The target is a LysR substrate-binding domain-containing protein from Micromonosporaceae.

Target sequence: MVAYDPPGRHFVAREIAAYPQMLVIGVDHLLAARKRLRLADLAGLDLVVPPPNRPHRRSLERALLDAGVPWQPVAESDGWDLLVHFASLGIGATVVNGCVELPPGLTGVPIGDLPRVRYWAAWRKQRQPRALAFLAECAGHGGE

Starting binder, a 64-residue minibinder: SFFMTKKEMRKLMRKLIKKNPKLAELAESGEVELGVSFDGEIPVFYDLKGDEIVEIDYDIEFEN

The two are predicted to dock like this:
């Protein structure tokens, strides 16, 4: 609980990974041969999406609207596992974080004009982690 | 703004942990908090030791 802000308490945050958002489609889909997509490439697709109250749904809708890209929701499902499952059944395409593992028969193609999903580690400045050199190596060598 | 469930964050952590076992140790010990953001947004941090999502809403120094 953050009910107060004690004096002298600072956090340091460092990015530890970043993944593009990906269009998830069948390996035989015409777009599957692409190395990279733009939002315009999604025009007219049937999408499996989260419910409207989820921030991921709102972010995707806003991006498509701002880009003038028509799309249709074909099904709603909450959670990446179910979104990917419906895509594996051929119900529609979906958009997920690039870190999501995909079953055989599906592939993910990065969407270059969507923001990346970035992952962070944060620690109190006065309590440096024992493995700080490890965290510095991740940032300095491309985070492998 | 919150955009990832705790279940989704845990799945990500397992993937990152496979590559970085020291990160897992640091997170389990409470030495680091793990967070997520879109590009250009302030990260949301999670208390992986407890049942609650923790927002760090005071002094954060971002490293390059």
């Amino acid at each position: 609980m953050v009910a107060y802000d004690p004096p002298g308490r600072h956090f340091v945050a460092r990015e530890i990974a970043a993944y593009p958002q990906m269009l998830v489609i069948g390996v035989d889909h015409l777009l599957a041969a692409r190395k990279r997509l733009r939002l315009a490439d999604l025009a007219g697709l049937d999408l499996v999406v989260p419910p409207p109250n989820r921030p991921h749904r709102r972010s995707l809708e806003r991006a498509l609207l701002d880009a003038g890209v028509p799309w249709q929701p074909v099904a709603e499902s909450d959670g990446w596992d179910l979104l990917v499952h419906f895509a594996s059944l051929g119900i529609g395409a979906t958009v997920v974080n690039g870190c999501v593992e995909l079953p055989p028969g599906l592939t993910g193609v990065p969407i270059g004009d969507l923001p990346r999903v970035r992952y962070w580690a944060a620690w109190r400045k006065q309590r440096q982690p024992r493995a700080l050199a490890f965290l510095a190596e991740c940032a300095g060598h491309g985070g492998e | 703004s919150f955009f990832m469930t705790k279940k989704e964050m845990r799945k990500l952590m397992r993937k990152l942990i496979k590559k970085n076992p020291k990160l897992a140790e640091l997170a389990e010990s409470g030495e680091v908090e793990l967070g997520v953001s879109f590009d250009g947004e302030i990260p949301v941090f999670y208390d992986l030791k407890g049942d609650e999502i923790v927002e760090i809403d005071y002094d954060i120094e971002f490293e390059n």

Every structure and every change in binding described here was computed, not measured in a laboratory.

The first round made a single mutation in the binder's second helix, leucine 23 to methionine. Leu23 rested against Ile16 and Phe134 of the target. The swap was predicted to be neutral, so the starting design remained the best design so far. Met23 kept Ile16 and exchanged Phe134 for the target's Leu135. The likely reason is that both side chains are hydrophobic and similar in size.

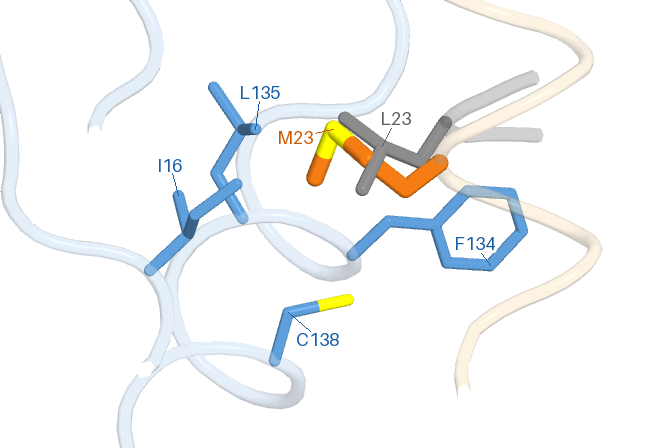
Close-up of leucine 23 to methionine, with the old side chain gray, the new one orange, and target residues Ile16, Phe134, Leu135 and Cys138 blue. Each close-up shows one of several predicted models, with close polar atoms joined by dashes; the text follows the consensus of the predictions, so the two can differ.

The second round combined four mutations: glutamate 31 to histidine, valine 32 to alanine, phenylalanine 45 to tyrosine and glutamate 63 to valine. Glu31 formed a salt bridge with the target's Arg130, Val32 lay loosely near Ala122 and Trp123, and Phe45 sat on Trp120 and Ala122. Glu63 contacted Val12 and Trp123, paired through its backbone with Ala13 and formed a salt bridge with Arg14. The combination was predicted to be strongly deleterious and was dropped. The model gave no reliable placement for the variant, so its contacts cannot be read and no one mutation can be blamed.

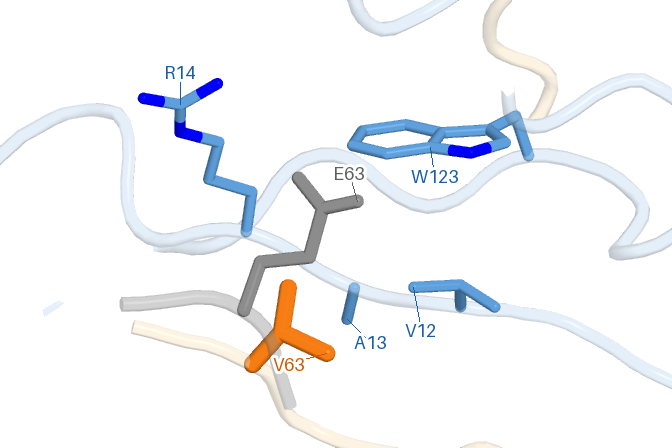
Close-up of glutamate 63 to valine, with target residues Val12, Ala13, Arg14 and Trp123.

Next came valine 32 to glutamine alone, in the loop just before the binder's first strand. Val32 made only loose contact with the target's Ala122 and Trp123. Even so, the predicted effect was strongly negative, and the starting design still stood. Again the complex was not modelled with confidence. Since this was the only mutation, the loss belongs to it, perhaps because a polar side chain suits this hydrophobic spot poorly.

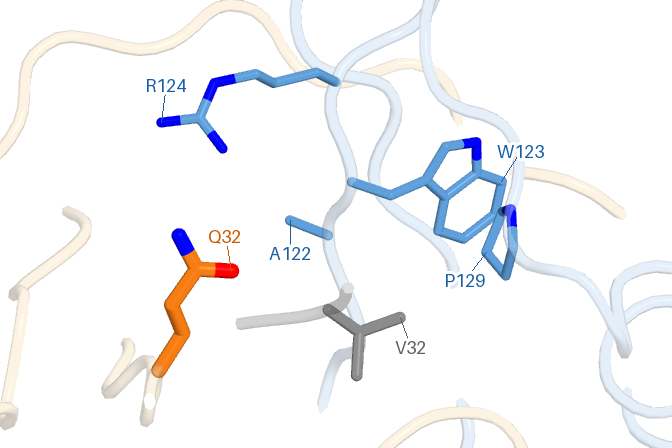
Close-up of valine 32 to glutamine, the variant laid onto the earlier design's pose, with target residues Ala122, Trp123, Arg124 and Pro129.

The following round changed the end of the binder's last strand and the loop after it: tyrosine 58 to phenylalanine, aspartate 59 to glutamate and glutamate 63 to isoleucine. Tyr58 touched the target's Phe11, Asp59 touched His10 and paired with Phe11 through its backbone, and Glu63 had the contacts already described. Together the mutations were predicted to be harmless, with no gain to carry forward. Phe58 moved to Arg9, and Glu59 kept the backbone pairing. Ile63 lost the salt bridge with Arg14 but still touched it, along with Val12 and Trp123. Hydrophobic contact may have offset the lost charge.

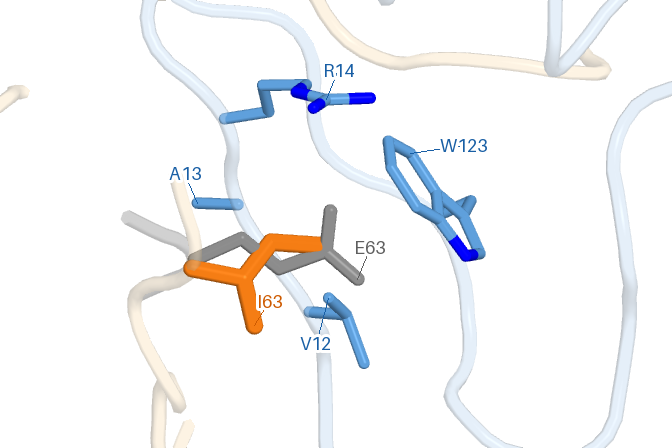
Close-up of glutamate 63 to isoleucine, with target residues Val12, Ala13, Arg14 and Trp123.

Glutamate 33 to isoleucine was then tried by itself. Glu33, in the binder's first strand, paired with the target's Ala122 through its backbone, while its side chain made no listed contact. The modelled interface improved, and this variant became the best design so far. Ile33 kept the backbone pairing and added side-chain contact with Phe11 and Ala122. The probable reason is that a hydrophobic side chain suits these neighbors better than a charged one.

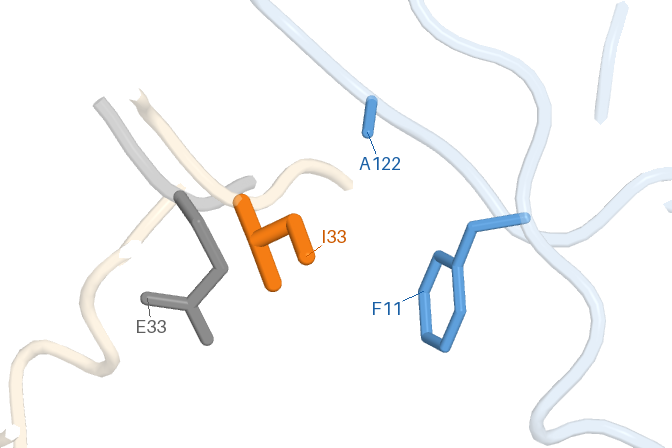
Close-up of glutamate 33 to isoleucine, with target residues Phe11 and Ala122.

Building on Ile33, the next round made four mutations: phenylalanine 3 to tyrosine, leucine 26 to histidine, isoleucine 33 to proline and phenylalanine 62 to isoleucine. Phe3 contacted Ser59 and Pro115 of the target and formed a backbone hydrogen bond with His56. Leu26 had no steady contact, Ile33 had those just gained, and Phe62 lay on Ala13 and Trp120. The set was predicted to bind far more weakly and was rejected. No dependable pose emerged to show why. Proline generally fits badly in a paired strand, which may have contributed, but the four effects cannot be separated.

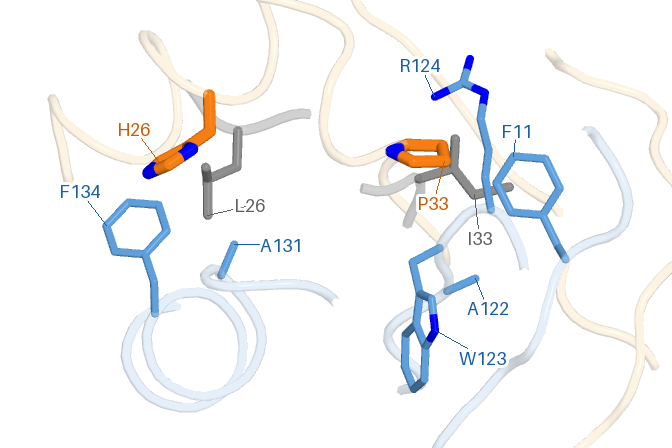
Close-up of isoleucine 33 to proline and leucine 26 to histidine, with target residues Phe11, Ala122, Trp123, Arg124, Ala131 and Phe134.

Methionine 4 to valine, lysine 19 to histidine and leucine 34 to isoleucine followed. Met4 touched the target's Trp80, Lys19 had no steady partner, and Leu34 sat against Ala121. The modelled interface deteriorated, leaving the Ile33 design in place. Val4 still met Trp80 and His19 still had no partner, while Ile34 made only loose contact with Ile16, Trp120 and Ala121. Phe3 also lost contacts with His56 and Pro115. These modest shifts do not clearly explain the result.

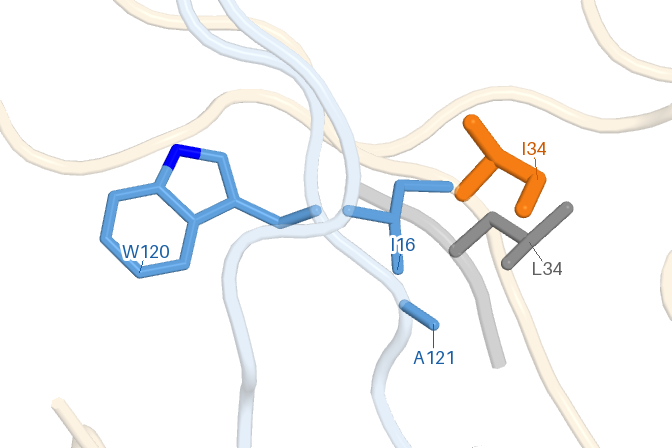
Close-up of leucine 34 to isoleucine, with target residues Ile16, Trp120 and Ala121.

A single mutation came next, glutamate 61 to histidine, in the loop after the binder's last strand. Glu61 paired through its backbone with the target's Phe11 and Ala13 and formed a salt bridge with Lys125. The change was predicted to be harmful, so Glu61 stayed. His61 kept the pairing with Ala13 and touched Val12, but lost both the pairing with Phe11 and the salt bridge. Losing a negative charge near Lys125 is a likely part of the cause.

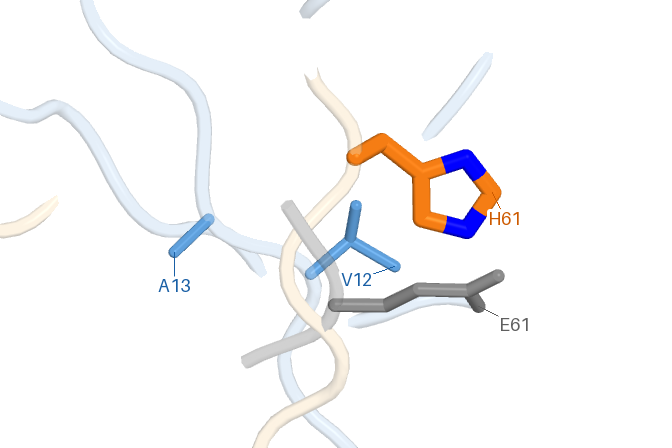
Close-up of glutamate 61 to histidine, the old binder laid onto the new pose, with target residues Val12 and Ala13.

The same position changed again in a round of four: lysine 11 to glutamate, leucine 23 to threonine, glutamate 31 to methionine and glutamate 61 to tyrosine. Lys11 lay loosely near the target's Trp80, Leu23 touched Ile16, and Glu31 and Glu61 held salt bridges with Arg130 and Lys125. The variant was predicted to bind much more weakly and went no further. Glu11 now sat near Asp81, which has the same charge, and Thr23 had only loose contacts. Met31 moved to Arg127, and Tyr61 kept its backbone pairing and touched Val12. Two salt bridges had gone, a plausible but unisolated cause.

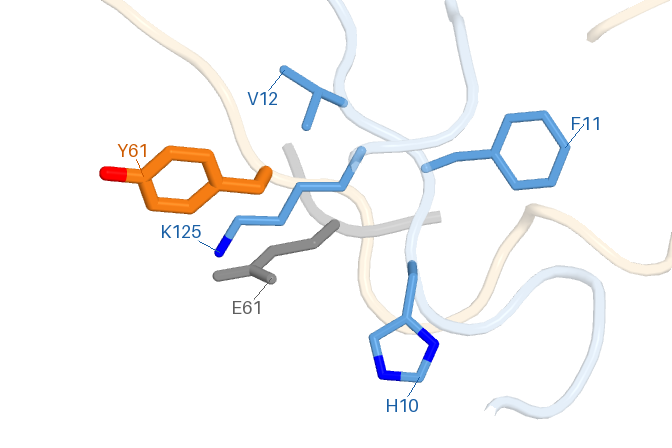
Close-up of glutamate 61 to tyrosine, with target residues His10, Phe11, Val12 and Lys125.

Leucine 23 to phenylalanine, leucine 34 to phenylalanine and glutamate 61 to glutamine were tried together. The old residues touched Ile16, touched Ala121, and bridged to Lys125, respectively, all on the target. The predicted effect was strongly negative, and the best design so far was unchanged. Phe23 met Phe134 and Phe34 met Ile16, while Gln61 kept its backbone pairing without the salt bridge. Glutamine is close to glutamate in size but uncharged, so the missing charge may matter, though the larger aromatics could also be at fault.

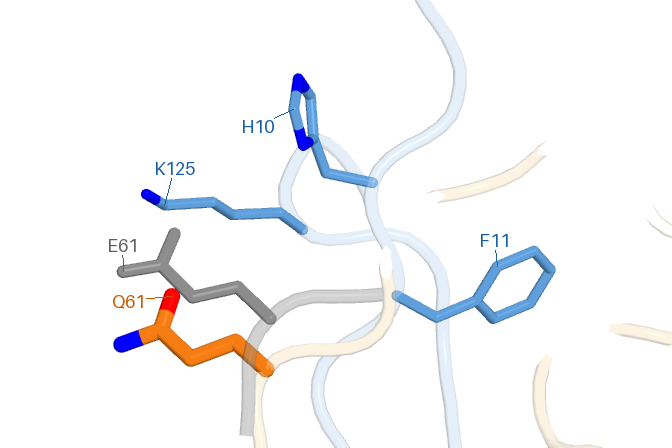
Close-up of glutamate 61 to glutamine, with target residues His10, Phe11 and Lys125.

Another round joined lysine 19 to arginine, serine 37 to aspartate, isoleucine 60 to valine and phenylalanine 62 to tyrosine. Lys19 had no steady partner. Ser37 paired with the target's Arg118 through its backbone and formed a hydrogen bond with Trp120. Ile60 touched Phe11, and Phe62 touched Ala13 and Trp120. The combination was predicted to be severely deleterious and was set aside. Yet Arg19 gained a hydrogen bond with the target's Tyr19, Asp37 gained a salt bridge with Arg118, and Val60 and Tyr62 kept their old contacts. Asp37 did lose the bond to Trp120, but the contacts do not account for so large a drop.

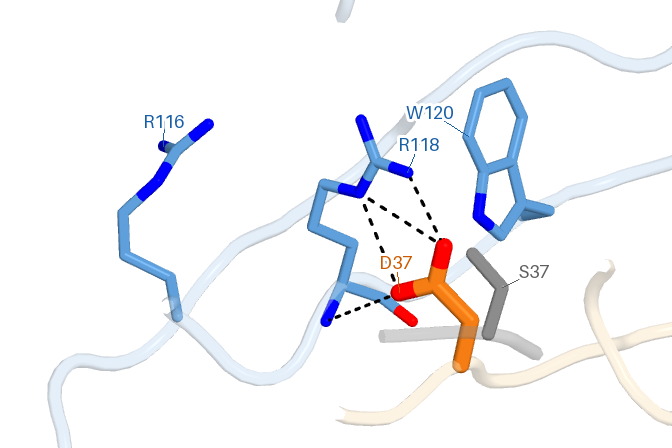
Close-up of serine 37 to aspartate, with target residues Arg116, Arg118 and Trp120.

Leucine 26 to phenylalanine, aspartate 59 to serine and phenylalanine 62 to alanine were the next three mutations. Leu26 had no steady contact, Asp59 paired with the target's Phe11 through its backbone, and Phe62 covered Ala13 and Trp120. The trio was predicted to bind more weakly, so none was kept. Phe26 reached Arg130 and Phe134, and Ser59 retained its pairing, but Ala62 touched nothing steadily. Alanine is probably too small to replace phenylalanine there, although the round does not isolate it.

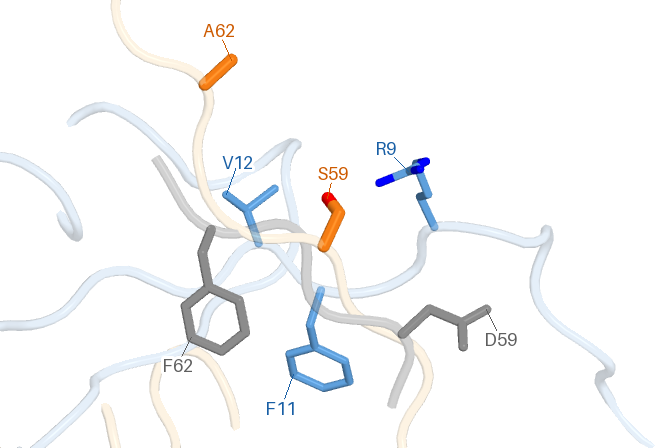
Close-up of aspartate 59 to serine and phenylalanine 62 to alanine, the old binder laid onto the new pose, with target residues Arg9, Phe11 and Val12.

Lysine 11 to proline, leucine 16 to isoleucine, glycine 35 to serine and aspartate 39 to glutamine were then combined. Lys11 lay loosely near the target's Trp80, Leu16 touched Tyr119, and Gly35 paired with Trp120 through its backbone. Asp39 formed salt bridges with Arg116 and Arg118 and also touched Pro115. The modelled interface deteriorated badly, and the Ile33 design held its place. The first three positions kept their main contacts, while Gln39 kept only Pro115. Losing a negative charge beside two arginines is a reasonable partial explanation.

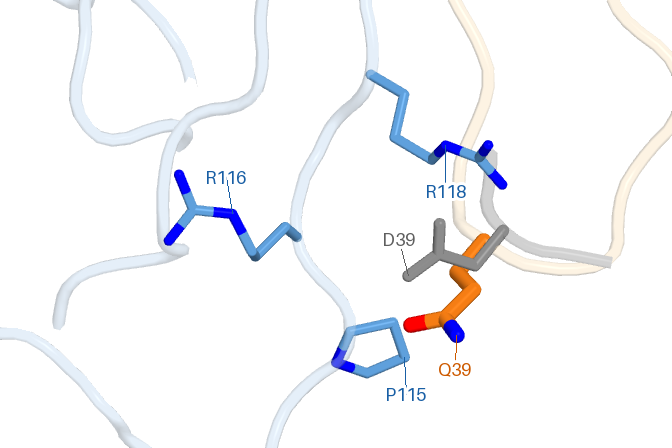
Close-up of aspartate 39 to glutamine, with target residues Pro115, Arg116 and Arg118.

The next set was leucine 12 to tyrosine, lysine 15 to alanine, lysine 22 to glutamate and valine 32 to isoleucine. Leu12 contacted the target's Trp80 and Val117 and made a backbone hydrogen bond to Tyr119. Lys15 lay loosely by Trp80 and Cys99, Lys22 had no steady contact, and Val32 was loosely placed near Ala122. Together they were predicted to be beneficial, and all four joined Ile33 in a new best design so far. Tyr12 added Asn97, Ala15 settled on Cys99, Glu22 met Phe134, and Ile32 reached Ala121, Pro129 and Leu135. Greater hydrophobic contact probably helped, but the credit is shared.

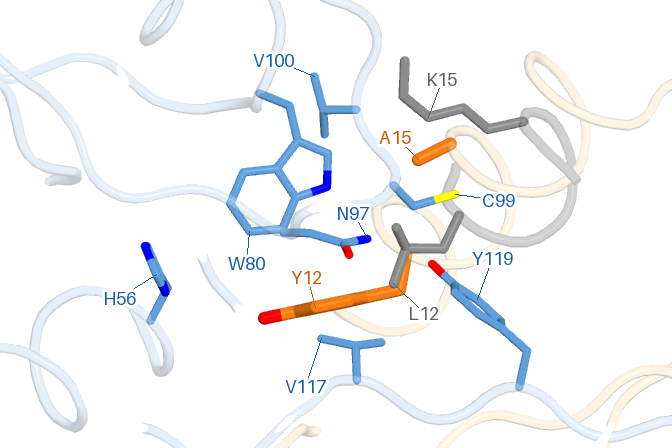
Close-up of leucine 12 to tyrosine and lysine 15 to alanine, with target residues His56, Trp80, Asn97, Cys99, Val100, Val117 and Tyr119.

From this new base came glutamate 8 to leucine, leucine 23 to isoleucine, leucine 26 to alanine and aspartate 39 to lysine. Glu8 touched the target's Pro55, Leu23 touched Ile16 and Phe134, Leu26 touched Ala131, and Asp39 held its two arginines. The predicted effect was strongly negative, and the base was retained. The binder adopted a different pose in which none of the four new residues had a steady contact. Lysine carries the same charge as Arg116 and Arg118, so repulsion may have contributed.

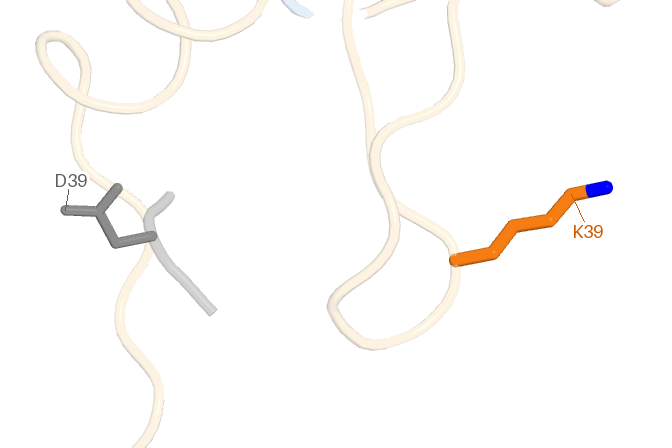
Close-up of aspartate 39 to lysine, the old binder laid onto the new pose, with no target residue close enough to be drawn.

Phenylalanine 2 to isoleucine, tyrosine 12 to glutamate and leucine 34 to methionine followed. Phe2 contacted Gln21, Ser59, Leu60, Leu114 and Pro115 of the target, Tyr12 had the contacts described above, and Leu34 lay loosely near Ile16 and Trp120. The variant was predicted to bind more weakly and was discarded. The pose shifted, leaving Ile2 only lightly against Pro55, while Met34 touched Ile16. Glu12 formed hydrogen bonds with Trp80, Asn97 and Tyr119 but lost Val117, perhaps because it offers less hydrophobic surface than tyrosine.

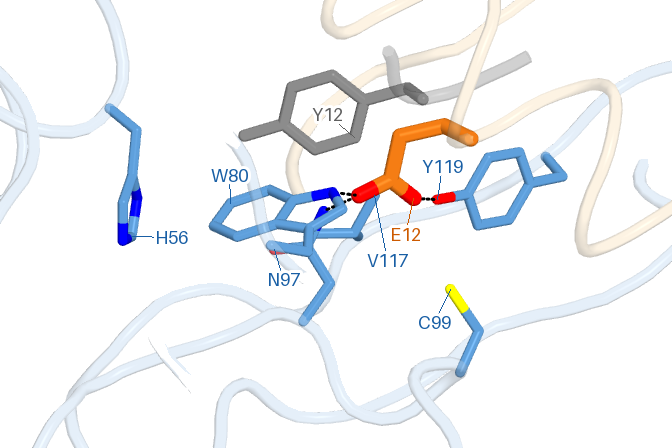
Close-up of tyrosine 12 to glutamate, with target residues His56, Trp80, Asn97, Cys99, Val117 and Tyr119.

Phenylalanine 3 to asparagine, glutamate 22 to lysine and isoleucine 33 to tyrosine were tested next. Phe3 touched the target's Pro55 and made a backbone hydrogen bond to Ser59, Glu22 touched Phe134, and Ile33 paired with Ala122 through its backbone. The set was predicted to be highly harmful, so Ile33 and its companions remained. With no trustworthy pose for the variant, the structure offers no explanation, and the three mutations cannot be told apart.

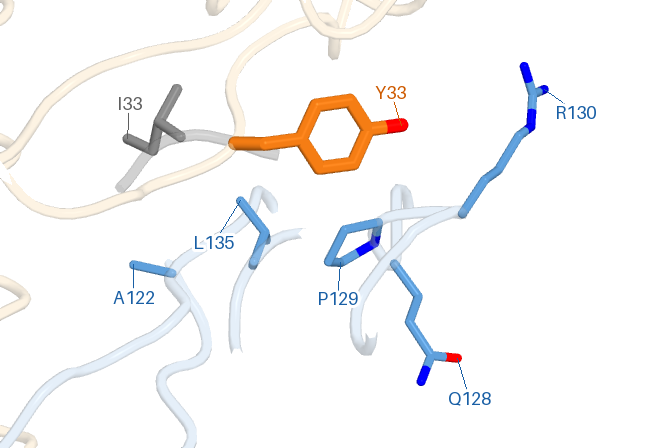
Close-up of isoleucine 33 to tyrosine, with target residues Ala122, Gln128, Pro129, Arg130 and Leu135.

Lysine 11 to glutamate returned in a round with serine 29 to alanine and isoleucine 60 to valine. Lys11 formed a salt bridge with the target's Asp78, touched Trp80 and made a backbone hydrogen bond to it. Ser29 lay loosely near Arg130, and Ile60 touched Phe11. The modelled interface improved, and the three mutations were carried into a new best design so far. Glu11 gave up the salt bridge but kept its other contacts and added a side-chain hydrogen bond to the backbone of Trp80. Ala29 changed little, and Val60 moved to Trp120. Elsewhere, the binder's Glu8 and Arg14 gained salt bridges with Arg54 and Asp81. These new charge pairs may have helped, but no single mutation can be credited.

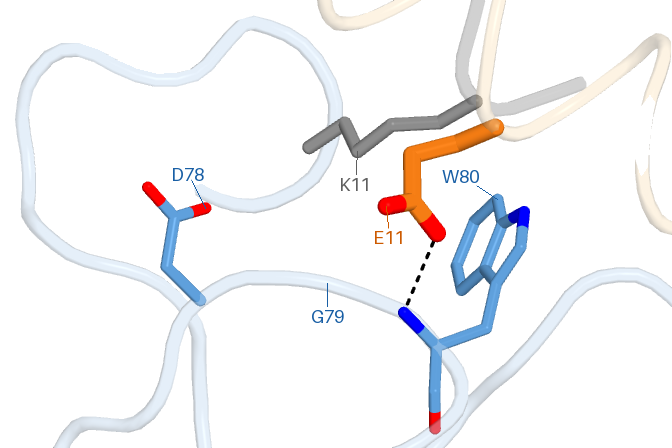
Close-up of lysine 11 to glutamate, with target residues Asp78, Gly79 and Trp80.

That design is the overall best, and it is predicted to bind far more tightly than the start. It carries eight mutations: Glu11, Tyr12, Ala15, Glu22, Ala29, Ile32, Ile33 and Val60.

Best design: SFFMTKKEMREYMRALIKKNPELAELAEAGEIILGVSFDGEIPVFYDLKGDEIVEIDYDVEFEN

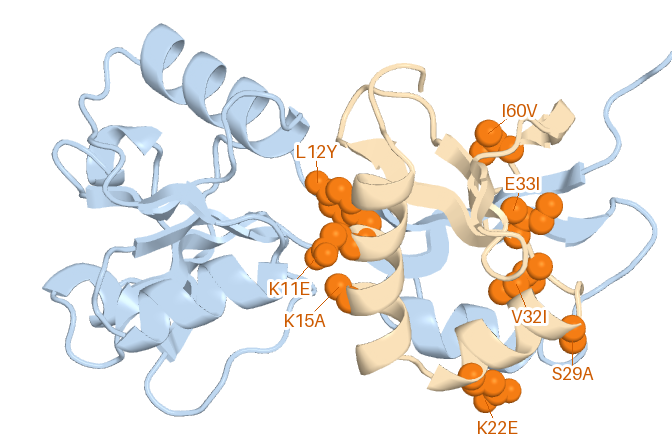
The whole complex of the best design, with the target pale blue, the binder pale orange, and the side chains that differ from the start shown as orange spheres.

What the predictions favor for this target is, first, a binder strand running from residue 33 to 39 that pairs with target residues 116 to 122. Position 33 wants a hydrophobic side chain: isoleucine helped on its own, while proline and tyrosine appeared only in failed combinations. Position 32 also appears to want a fairly large hydrophobic residue. Glutamine alone was badly harmful, alanine failed in company, and isoleucine was part of a successful set.

Second, they favor negative charge opposite the target's basic residues. Asp39 faces Arg116 and Arg118, and both replacements came in rounds that lost heavily. Glu61 is best left alone, since histidine was harmful by itself and tyrosine and glutamine fared badly in company. In the best design, though, Asp59 rather than Glu61 bridges to Lys125. Glu31 still pairs with Arg130. Charge is not a complete guide, because Asp37 gained a salt bridge in a round that failed.

Third, the first helix should cover Trp80, Asn97, Cys99, Val117 and Tyr119. Tyrosine at 12 and alanine at 15 came with a gain, and glutamate at 12 with a loss. Position 11 depends on its surroundings: glutamate appeared in both a failed and a successful round. In the second helix, position 23 accepted methionine, while threonine, phenylalanine and isoleucine appeared only in losing sets.

The things to avoid are therefore polar residues at 32, loss of the negative charge at 39 or 61, and proline within the paired strand. Phe62 is also safer kept, as every round that changed it lost, though never by that mutation alone. Where mutations came together, these lessons remain tentative, and testing them one at a time would be the way to settle them.